# Nanobody design against a Rhodoblastus GFA family protein

The starting design was a 122-residue nanobody that lay against a GFA family protein from Rhodoblastus, using one framework face as well as its loops. All structures here were predicted, and the binding outcomes were computed from those models rather than measured.

Target sequence: MTTTGGCLCGNIRYTLKAEPALTVVCHCTHCQKTSGSAFSTNLVIQRADIEFTGGEMAAYDDKADSGNTLKRSFCPKCGSSIMSESSGRPGAAVLKAGSLDDPSTVKPTMQIWTRSAQPWAKFAAEMVSMEKGR

Starting nanobody: EVQLVESGGGLVQPGGSLTLSCAASGSESEIILMAWYRQAPGKKRELVAGILINGFTNYMDSVKGRFTISRDNAKNSVYLQMNSLRAEDTAVYYCAAFGLNEGAFGQFTDYWGQGTLVTVSS

Predicted structure:
Amino acid sequence: MTTTGGCLCGNIRYTLKAEPALTVVCHCTHCQKTSGSAFSTNLVIQRADIEFTGGEMAAYDDKADSGNTLKRSFCPKCGSSIMSESSGRPGAAVLKAGSLDDPSTVKPTMQIWTRSAQPWAKFAAEMVSMEKGR
Amino acid sequence: EVQLVESGGGLVQPGGSLTLSCAASGSESEIILMAWYRQAPGKKRELVAGILINGFTNYMDSVKGRFTISRDNAKNSVYLQMNSLRAEDTAVYYCAAFGLNEGAFGQFTDYWGQGTLVTVSS
Repeated sequence: MTTTGGCLCGNIRYTLKAEPALTVVCHCTHCQKTSGSAFSTNLVIQRADIEFTGGEMAAYDDKADSGNTLKRSFCPKCGSSIMSESSGRPGAAVLKAGSLDDPSTVKPTMQIWTRSAQPWAKFAAEMVSMEKGR
Repeated sequence: EVQLVESGGGLVQPGGSLTLSCAASGSESEIILMAWYRQAPGKKRELVAGILINGFTNYMDSVKGRFTISRDNAKNSVYLQMNSLRAEDTAVYYCAAFGLNEGAFGQFTDYWGQGTLVTVSS
């Protein structure tokens, strides 16, 4: 089965060439703001395994307290958040699960930054939980 | 950085067994997931099995009950016990490790081995 996704308006499209390694819920305040939600749901996958077609994404360079920069990519036409990746290290990317054409099969197994989690955002499923990004 | 070295591949008859090993070397305290992928010619890379730092495991449906992933945290090693092998299990198997950067907003680092060939044929 071929896994595909894209933005709301269809400008950004992609096909996955491999299964994501992990699905992670991130509760950090940056993910809350950029997703417009209580958290982001993220598929960890090699960037090279995401084949983009269509238009070009816009990006925001989000600087962490550690000095690292996370490039957050989105559709410039409709605003859909698509992925993020480290600006200084090619390799793994974080694909936003909501951009999948069929996100119903997503199974989060880890949550991070639970210290920032909204008190009304709870999961029944077992997950590895981390108060910070570790 | 982290280097991954796979071993244990080879030729085996249908119904046979193999154990794949993957040794991680280097200083990396951020590894949270180790996994085995496989890729056969003309097919996309498949996630065969993964093991999280807390011991939770996940398997693709076609290998459940036949394959077992395990981890030795003291040796930074992961193993894939493959039983009841079938011709469709023939592939290059890759060890992968995924790390989460401290303080990062979900920034992940991945490391990959070079692969070990498993051939299942009569």

Numbering is sequential along each chain and follows no antibody scheme. The binder's framework residues Tyr37, Lys44, Arg45 and Leu47 ran along target residues Lys17 to Ala21. CDR1 touched target Ala21 and Met110, and CDR2 met target Val128. In CDR3, Phe98 and Phe108 shared target Val44, while Phe105 reached target Cys28, His30 and Ala64.

1. G106P improved the modelled interface. In CDR3, glycine had only grazed target Val94 and Ile112, whereas proline rested against target Cys26, Cys28, Ile112 and Trp113. Added nonpolar contact or a less flexible loop may have outweighed the loss of binder Glu102's salt bridge to target Arg134. The swap was carried forward.

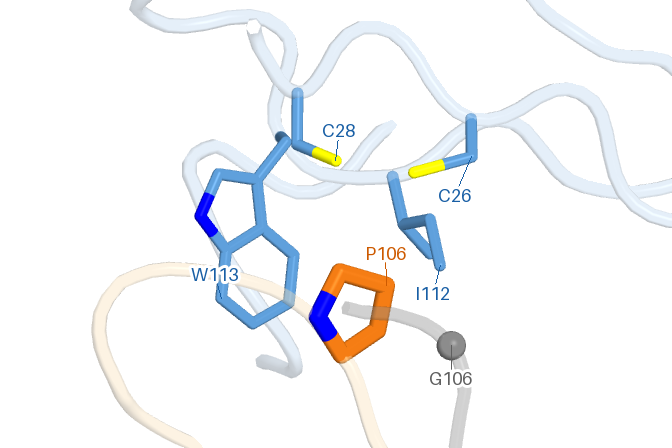
G106P, with the old side chain gray, the new one orange, and target Cys26, Cys28, Ile112 and Trp113 blue. In every panel, a dashed line is a polar contact in that particular model; a bond that most other predictions lack is treated as absent in the text.

2. Q107R ranked worse than the best design so far. This CDR3 glutamine had hydrogen-bonded to target Ser86; arginine merely lay against target Asn68 and Ser86. In this version of the loop, the charged group apparently found no compensating polar partner.

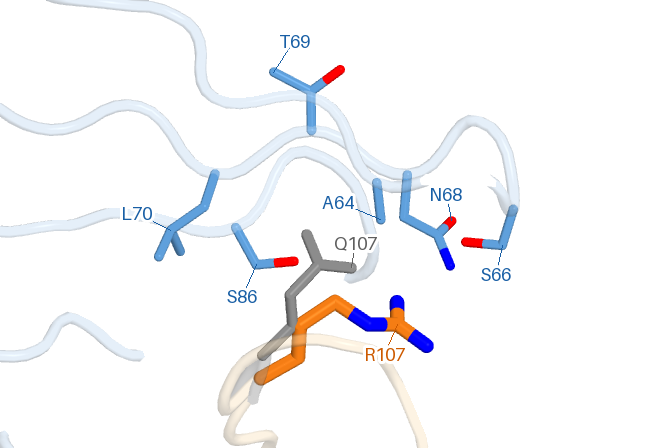
Q107R beside target Asn68, Leu70 and Ser86.

3. E30N, F105G and D110N together gave a better predicted binder, and all were kept. In CDR1, Asn30 contacted target Arg134 without the earlier backbone hydrogen bond. In CDR3, Gly105 gave up the phenyl ring's packing, including that on target Asp62, Ala64 and Leu70, while Asn110 retained a hydrogen bond to the backbone of target Ala92. Binder Gly103 gained a backbone hydrogen bond to target Trp113. The loop may have settled more comfortably, but no single swap can be credited.

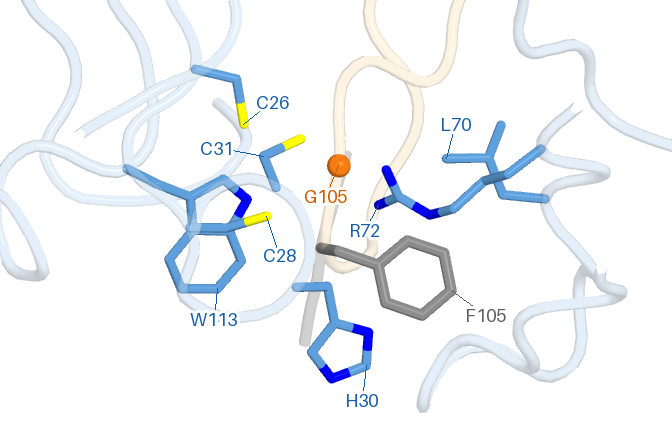
F105G among target Cys28, His30, Leu70 and Trp113.

4. With L33Y, L100Q and P106V, predicted binding was greatly reduced. Tyr33 in CDR1 added a hydrogen bond to the backbone of target Ala21. In CDR3, however, Gln100 lost leucine's contact with target Ile112 and Gly133, and Val106 left target Cys26 and Cys31 for Val24. Poorer CDR3 packing is a plausible cause, though the swaps were not separated.

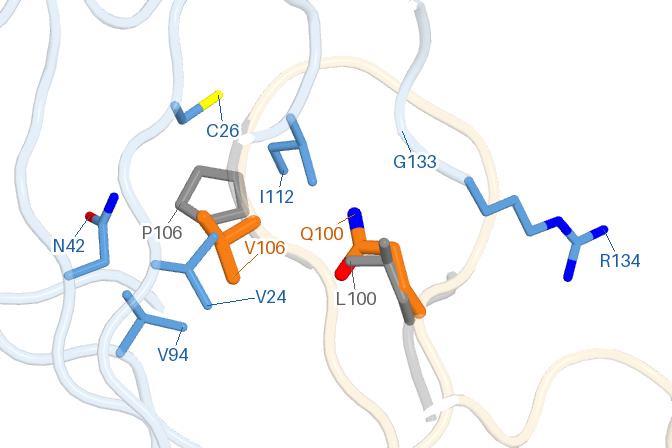
P106V and L100Q with target Val24, Cys26, Ile112 and Arg134.

5. The F98L mutant underperformed in silico. At the base of CDR3, phenylalanine had spanned target Ala21 and Val44, but leucine reached only Val44. Binder Tyr37 also lost its hydrogen bonds to the target backbone, suggesting that the larger ring helped seat the framework.

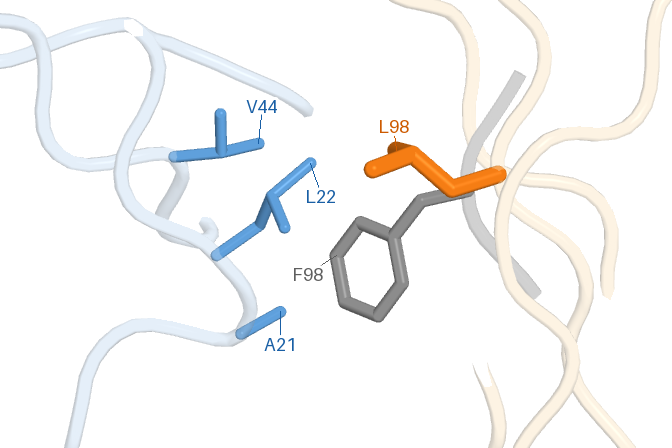
F98L next to target Ala21, Leu22 and Val44.

6. P106A left predicted binding essentially unchanged and was not adopted. Alanine kept contact with target Asn42 but lost target Cys26, Cys31 and Val94. Proline's extra packing therefore seemed dispensable here, perhaps offset by a new hydrogen bond from binder Asn101 to target Ser86.

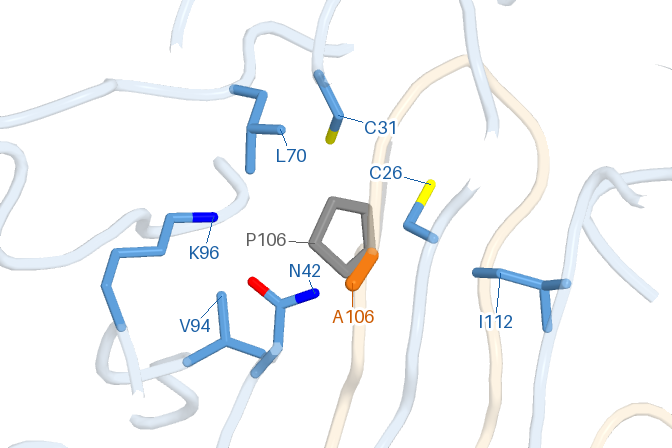
P106A with target Cys26, Cys31, Asn42 and Val94.

7. Combining E102D, G105N and F108Y in CDR3 produced a poorer predicted binder. Asp102 hydrogen-bonded to the target backbone at Gly133 and Arg134, replacing a bond to target Ser66. Asn105 bonded to target Asp62 and Arg72, where glycine had made little contact, and Tyr108 bonded to target Asn42 but left Val24. The new hydrogen bonds may not have repaid the cost of stripping water from polar groups.

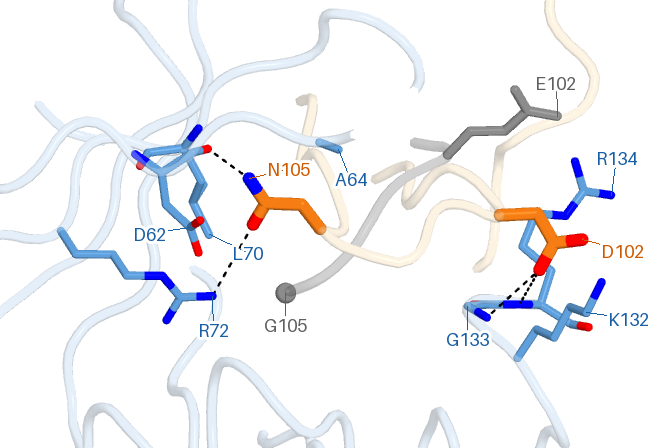
G105N and E102D near target Asp62, Arg72 and Arg134, with the old binder laid onto the new pose.

8. Q107R paired with F108T outperformed the best design so far in silico and replaced it. Where glutamine had leaned on target Leu70, Arg107 also covered target Ala64 and hydrogen-bonded to the target backbone at Asp62 and Asn68. The smaller Thr108 kept target Val44 but released Val24 and Val94. Unlike in mutant 2, arginine could use the surface vacated by binder Phe105, which may explain the reversal, although Thr108 could also have contributed.

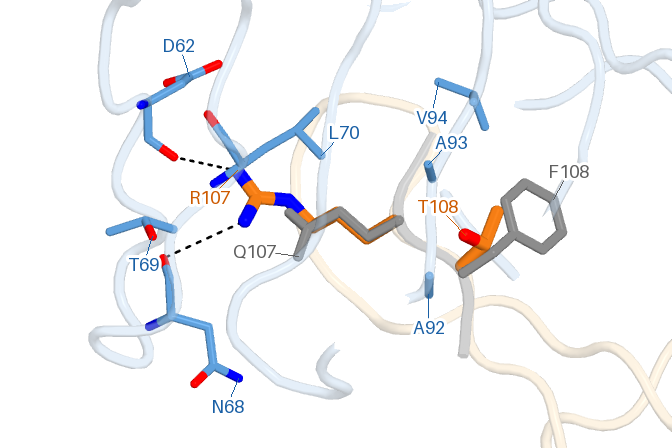
Q107R and F108T with target Asp62, Asn68, Leu70 and Val94.

9. L33D ranked far worse, and the complex could not be modelled with confidence. The CDR1 leucine had covered target Ala21 and Leu22, a nonpolar patch probably ill suited to a carboxylate.

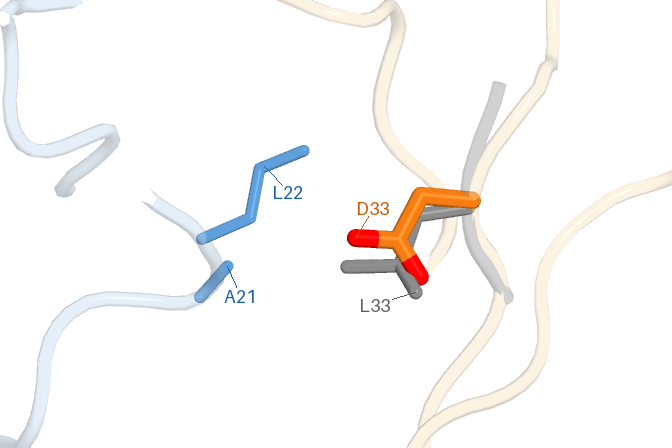
L33D laid onto the earlier design's pose, beside target Ala21 and Leu22.

10. I32M with G105S sharply reduced predicted binding, leaving no reliable placement. Binder Ile32 had rested on target Met110, and Gly105 had sat lightly beside target Cys26, Cys28 and Cys31. Serine may have crowded that site or disfavored the loop's turn, but methionine could equally have been responsible.

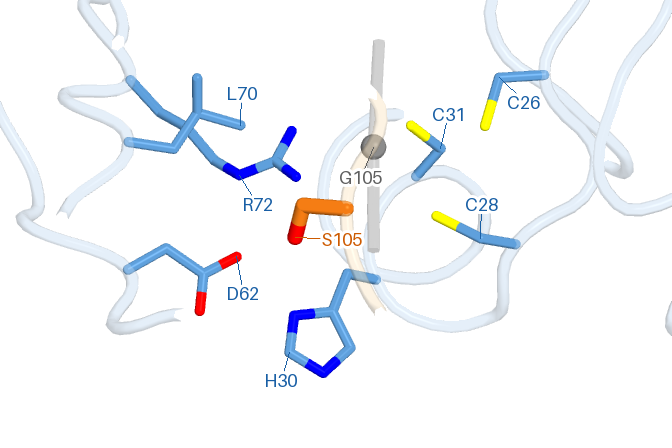
G105S among target Cys26, Cys28, Cys31 and Arg72.

11. After P106Q and Y111R, the modelled interface deteriorated severely and the binder shifted. Gln106 lost proline's seat on target Cys26, Asn42 and Val94. At the end of CDR3, Arg111 lost tyrosine's contact with target Arg89. A long polar chain in a compact site, or repulsion between the arginines, could account for this.

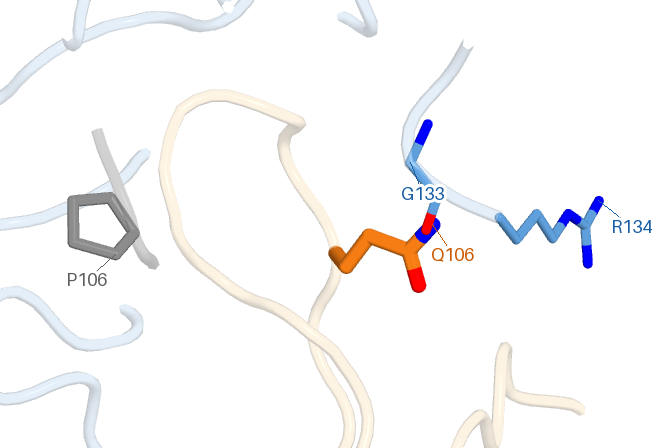
P106Q with target Gly133 and Arg134, the old binder laid onto the new pose.

12. N54S ranked about level with the best design so far and was not kept. The shorter CDR2 side chain nearly let go of target Val128, suggesting that asparagine's contact there contributed little.

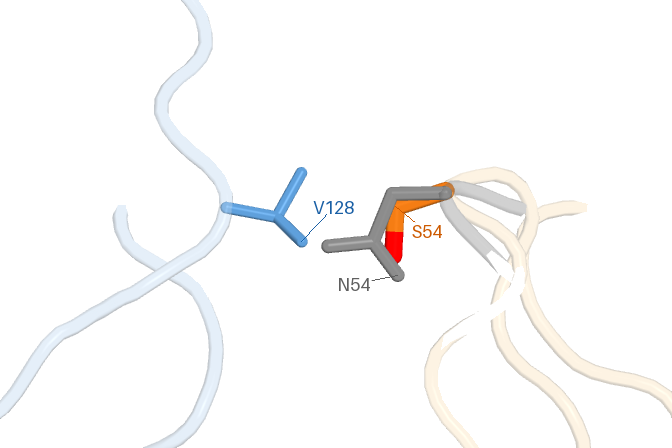
N54S beside target Val128.

13. The mutant carrying N54R, R107I and N110R was a much poorer predicted binder, with no dependable pose. Isoleucine could not supply Arg107's side-chain hydrogen bonds, and binder position 110, previously bonded to target Arg89, now carried a like charge. Either might have hurt, as might the added bulk near target Val128.

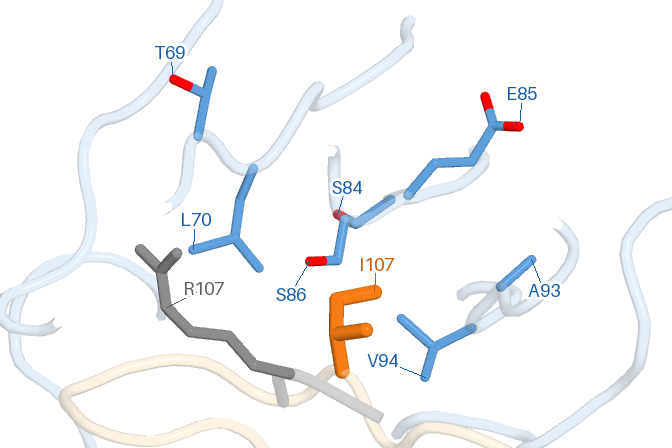
R107I with target Leu70, Ser86 and Val94.

14. N110P fell far down the ranking and yielded no convincing complex. Binder Asn110 had made a backbone hydrogen bond to target Arg89. Proline lacks an amide hydrogen and restricts backbone angles, so it probably disrupted this stretch of CDR3.

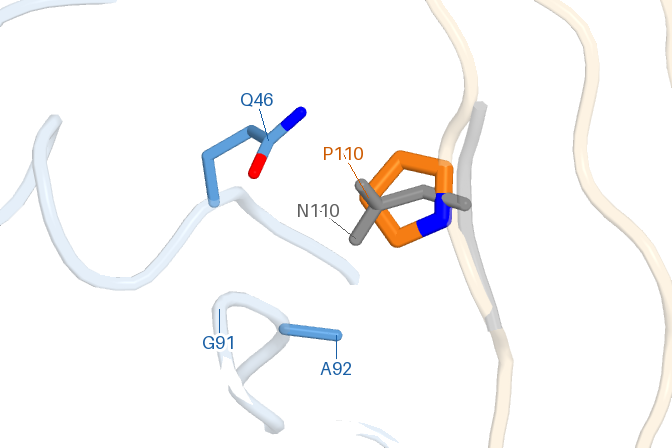
N110P near target Gln46, Gly91 and Ala92.

15. I53F and A104P made no appreciable difference to predicted binding, and neither was retained. In CDR2, Phe53 lay against target Met110, Val128 and Met130, where isoleucine had only brushed Val128. In CDR3, Pro104 matched alanine's contacts with target Cys28 and His30. The contacts do not explain why the extra packing brought no gain.

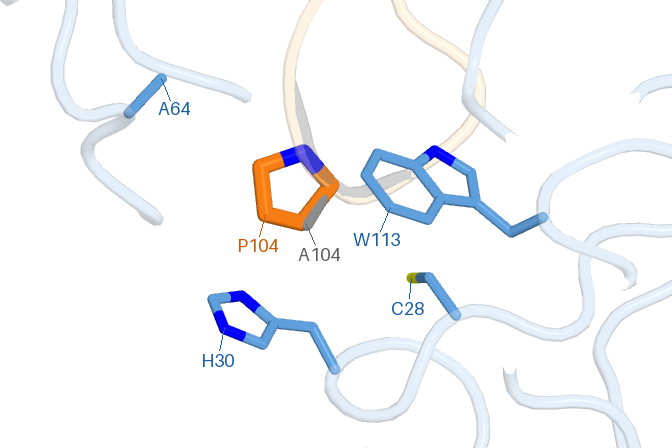
A104P with target Cys28, His30, Ala64 and Trp113.

16. R107L underperformed badly in silico. Leucine touched target Leu70 and Ser86 but could not hydrogen-bond to the target backbone at Asp62 and Asn68. Binder Arg45 also lost its backbone pairing with target Lys17 and Glu19. This isolated swap suggests that arginine's reach and polar tip mattered in this loop.

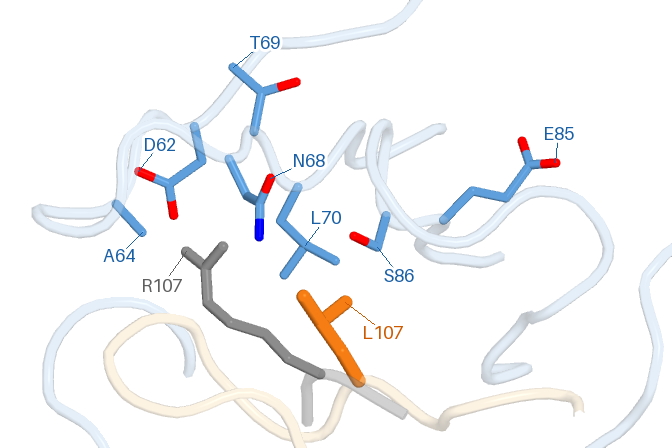
R107L among target Asp62, Asn68, Leu70 and Ser86.

17. A104F ranked much worse, and the binder's placement became uncertain. Alanine had fitted against target Cys28 and His30. Since proline had been tolerated there in mutant 15, the phenyl ring was probably too large.

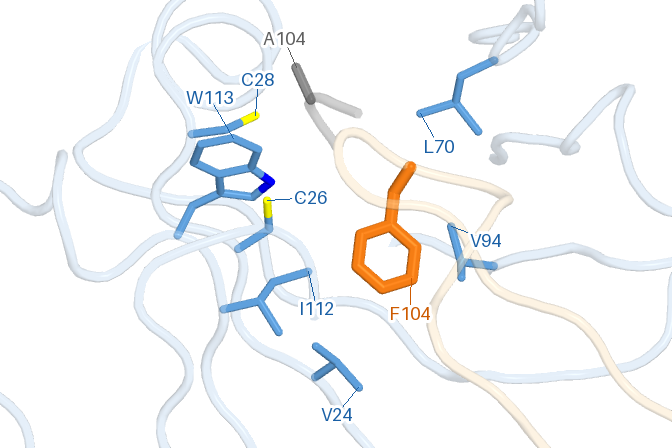
A104F laid onto the earlier design's pose, near target Cys26, Cys28 and Trp113.

18. N54W with P106Q greatly reduced predicted binding and gave no trustworthy model. Tryptophan added bulk near target Val128, and glutamine replaced the proline seated on target Cys26, Asn42 and Val94. Both mutants containing Gln106 fared very poorly, which casts suspicion on it, although it was never tested alone.

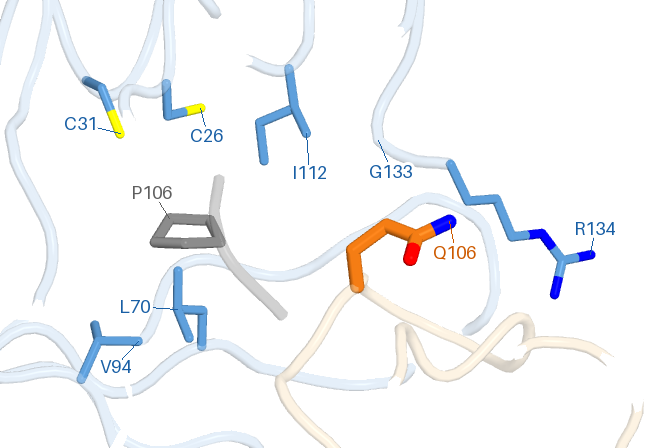
P106Q laid onto the earlier design's pose, with target Cys26, Val94 and Ile112.

The best design overall was mutant 8, carrying E30N, F105G, G106P, Q107R, F108T and D110N. It ranked far better than the start, and its interface was predicted with confidence.

Final nanobody: EVQLVESGGGLVQPGGSLTLSCAASGSESNIILMAWYRQAPGKKRELVAGILINGFTNYMDSVKGRFTISRDNAKNSVYLQMNSLRAEDTAVYYCAAFGLNEGAGPRTTNYWGQGTLVTVSS

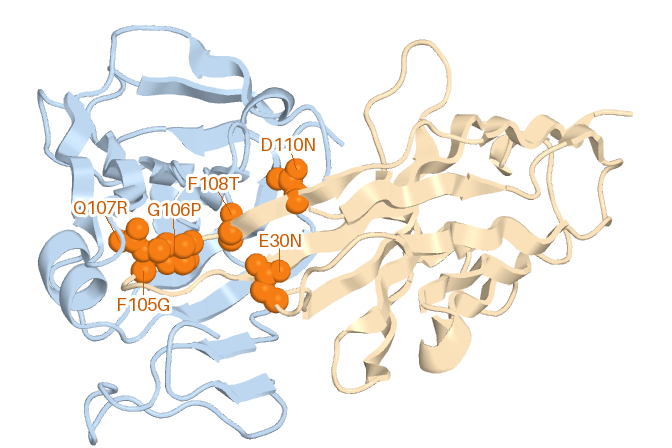
The final complex, with the target pale blue, the binder pale orange and the side chains that differ from the start as orange spheres.

Against this target, the predictions favor a binder anchored by both framework and CDR3. Binder Tyr37 and Arg45, never varied, hydrogen-bonded to the target backbone between Lys17 and Ala21. Nearby, the models preferred nonpolar Leu33 and aromatic Phe98 over target Ala21, Leu22 and Val44. At the CDR3 tip they favored compact residues facing the target's cysteine cluster: alanine or proline at 104 and 106, and probably glycine at 105. With Gly105 and Thr108 in place, binder position 107 called for arginine reaching the backbone of target Asp62 and Asn68. The CDR2 swaps offered no predicted gain.

The predictions argue against an acidic residue at binder position 33, leucine at 98 or 107, a bulky ring at 104 and proline at 110. Less certainly, because those swaps came in combination, they also disfavor polar side chains at 105 and 106.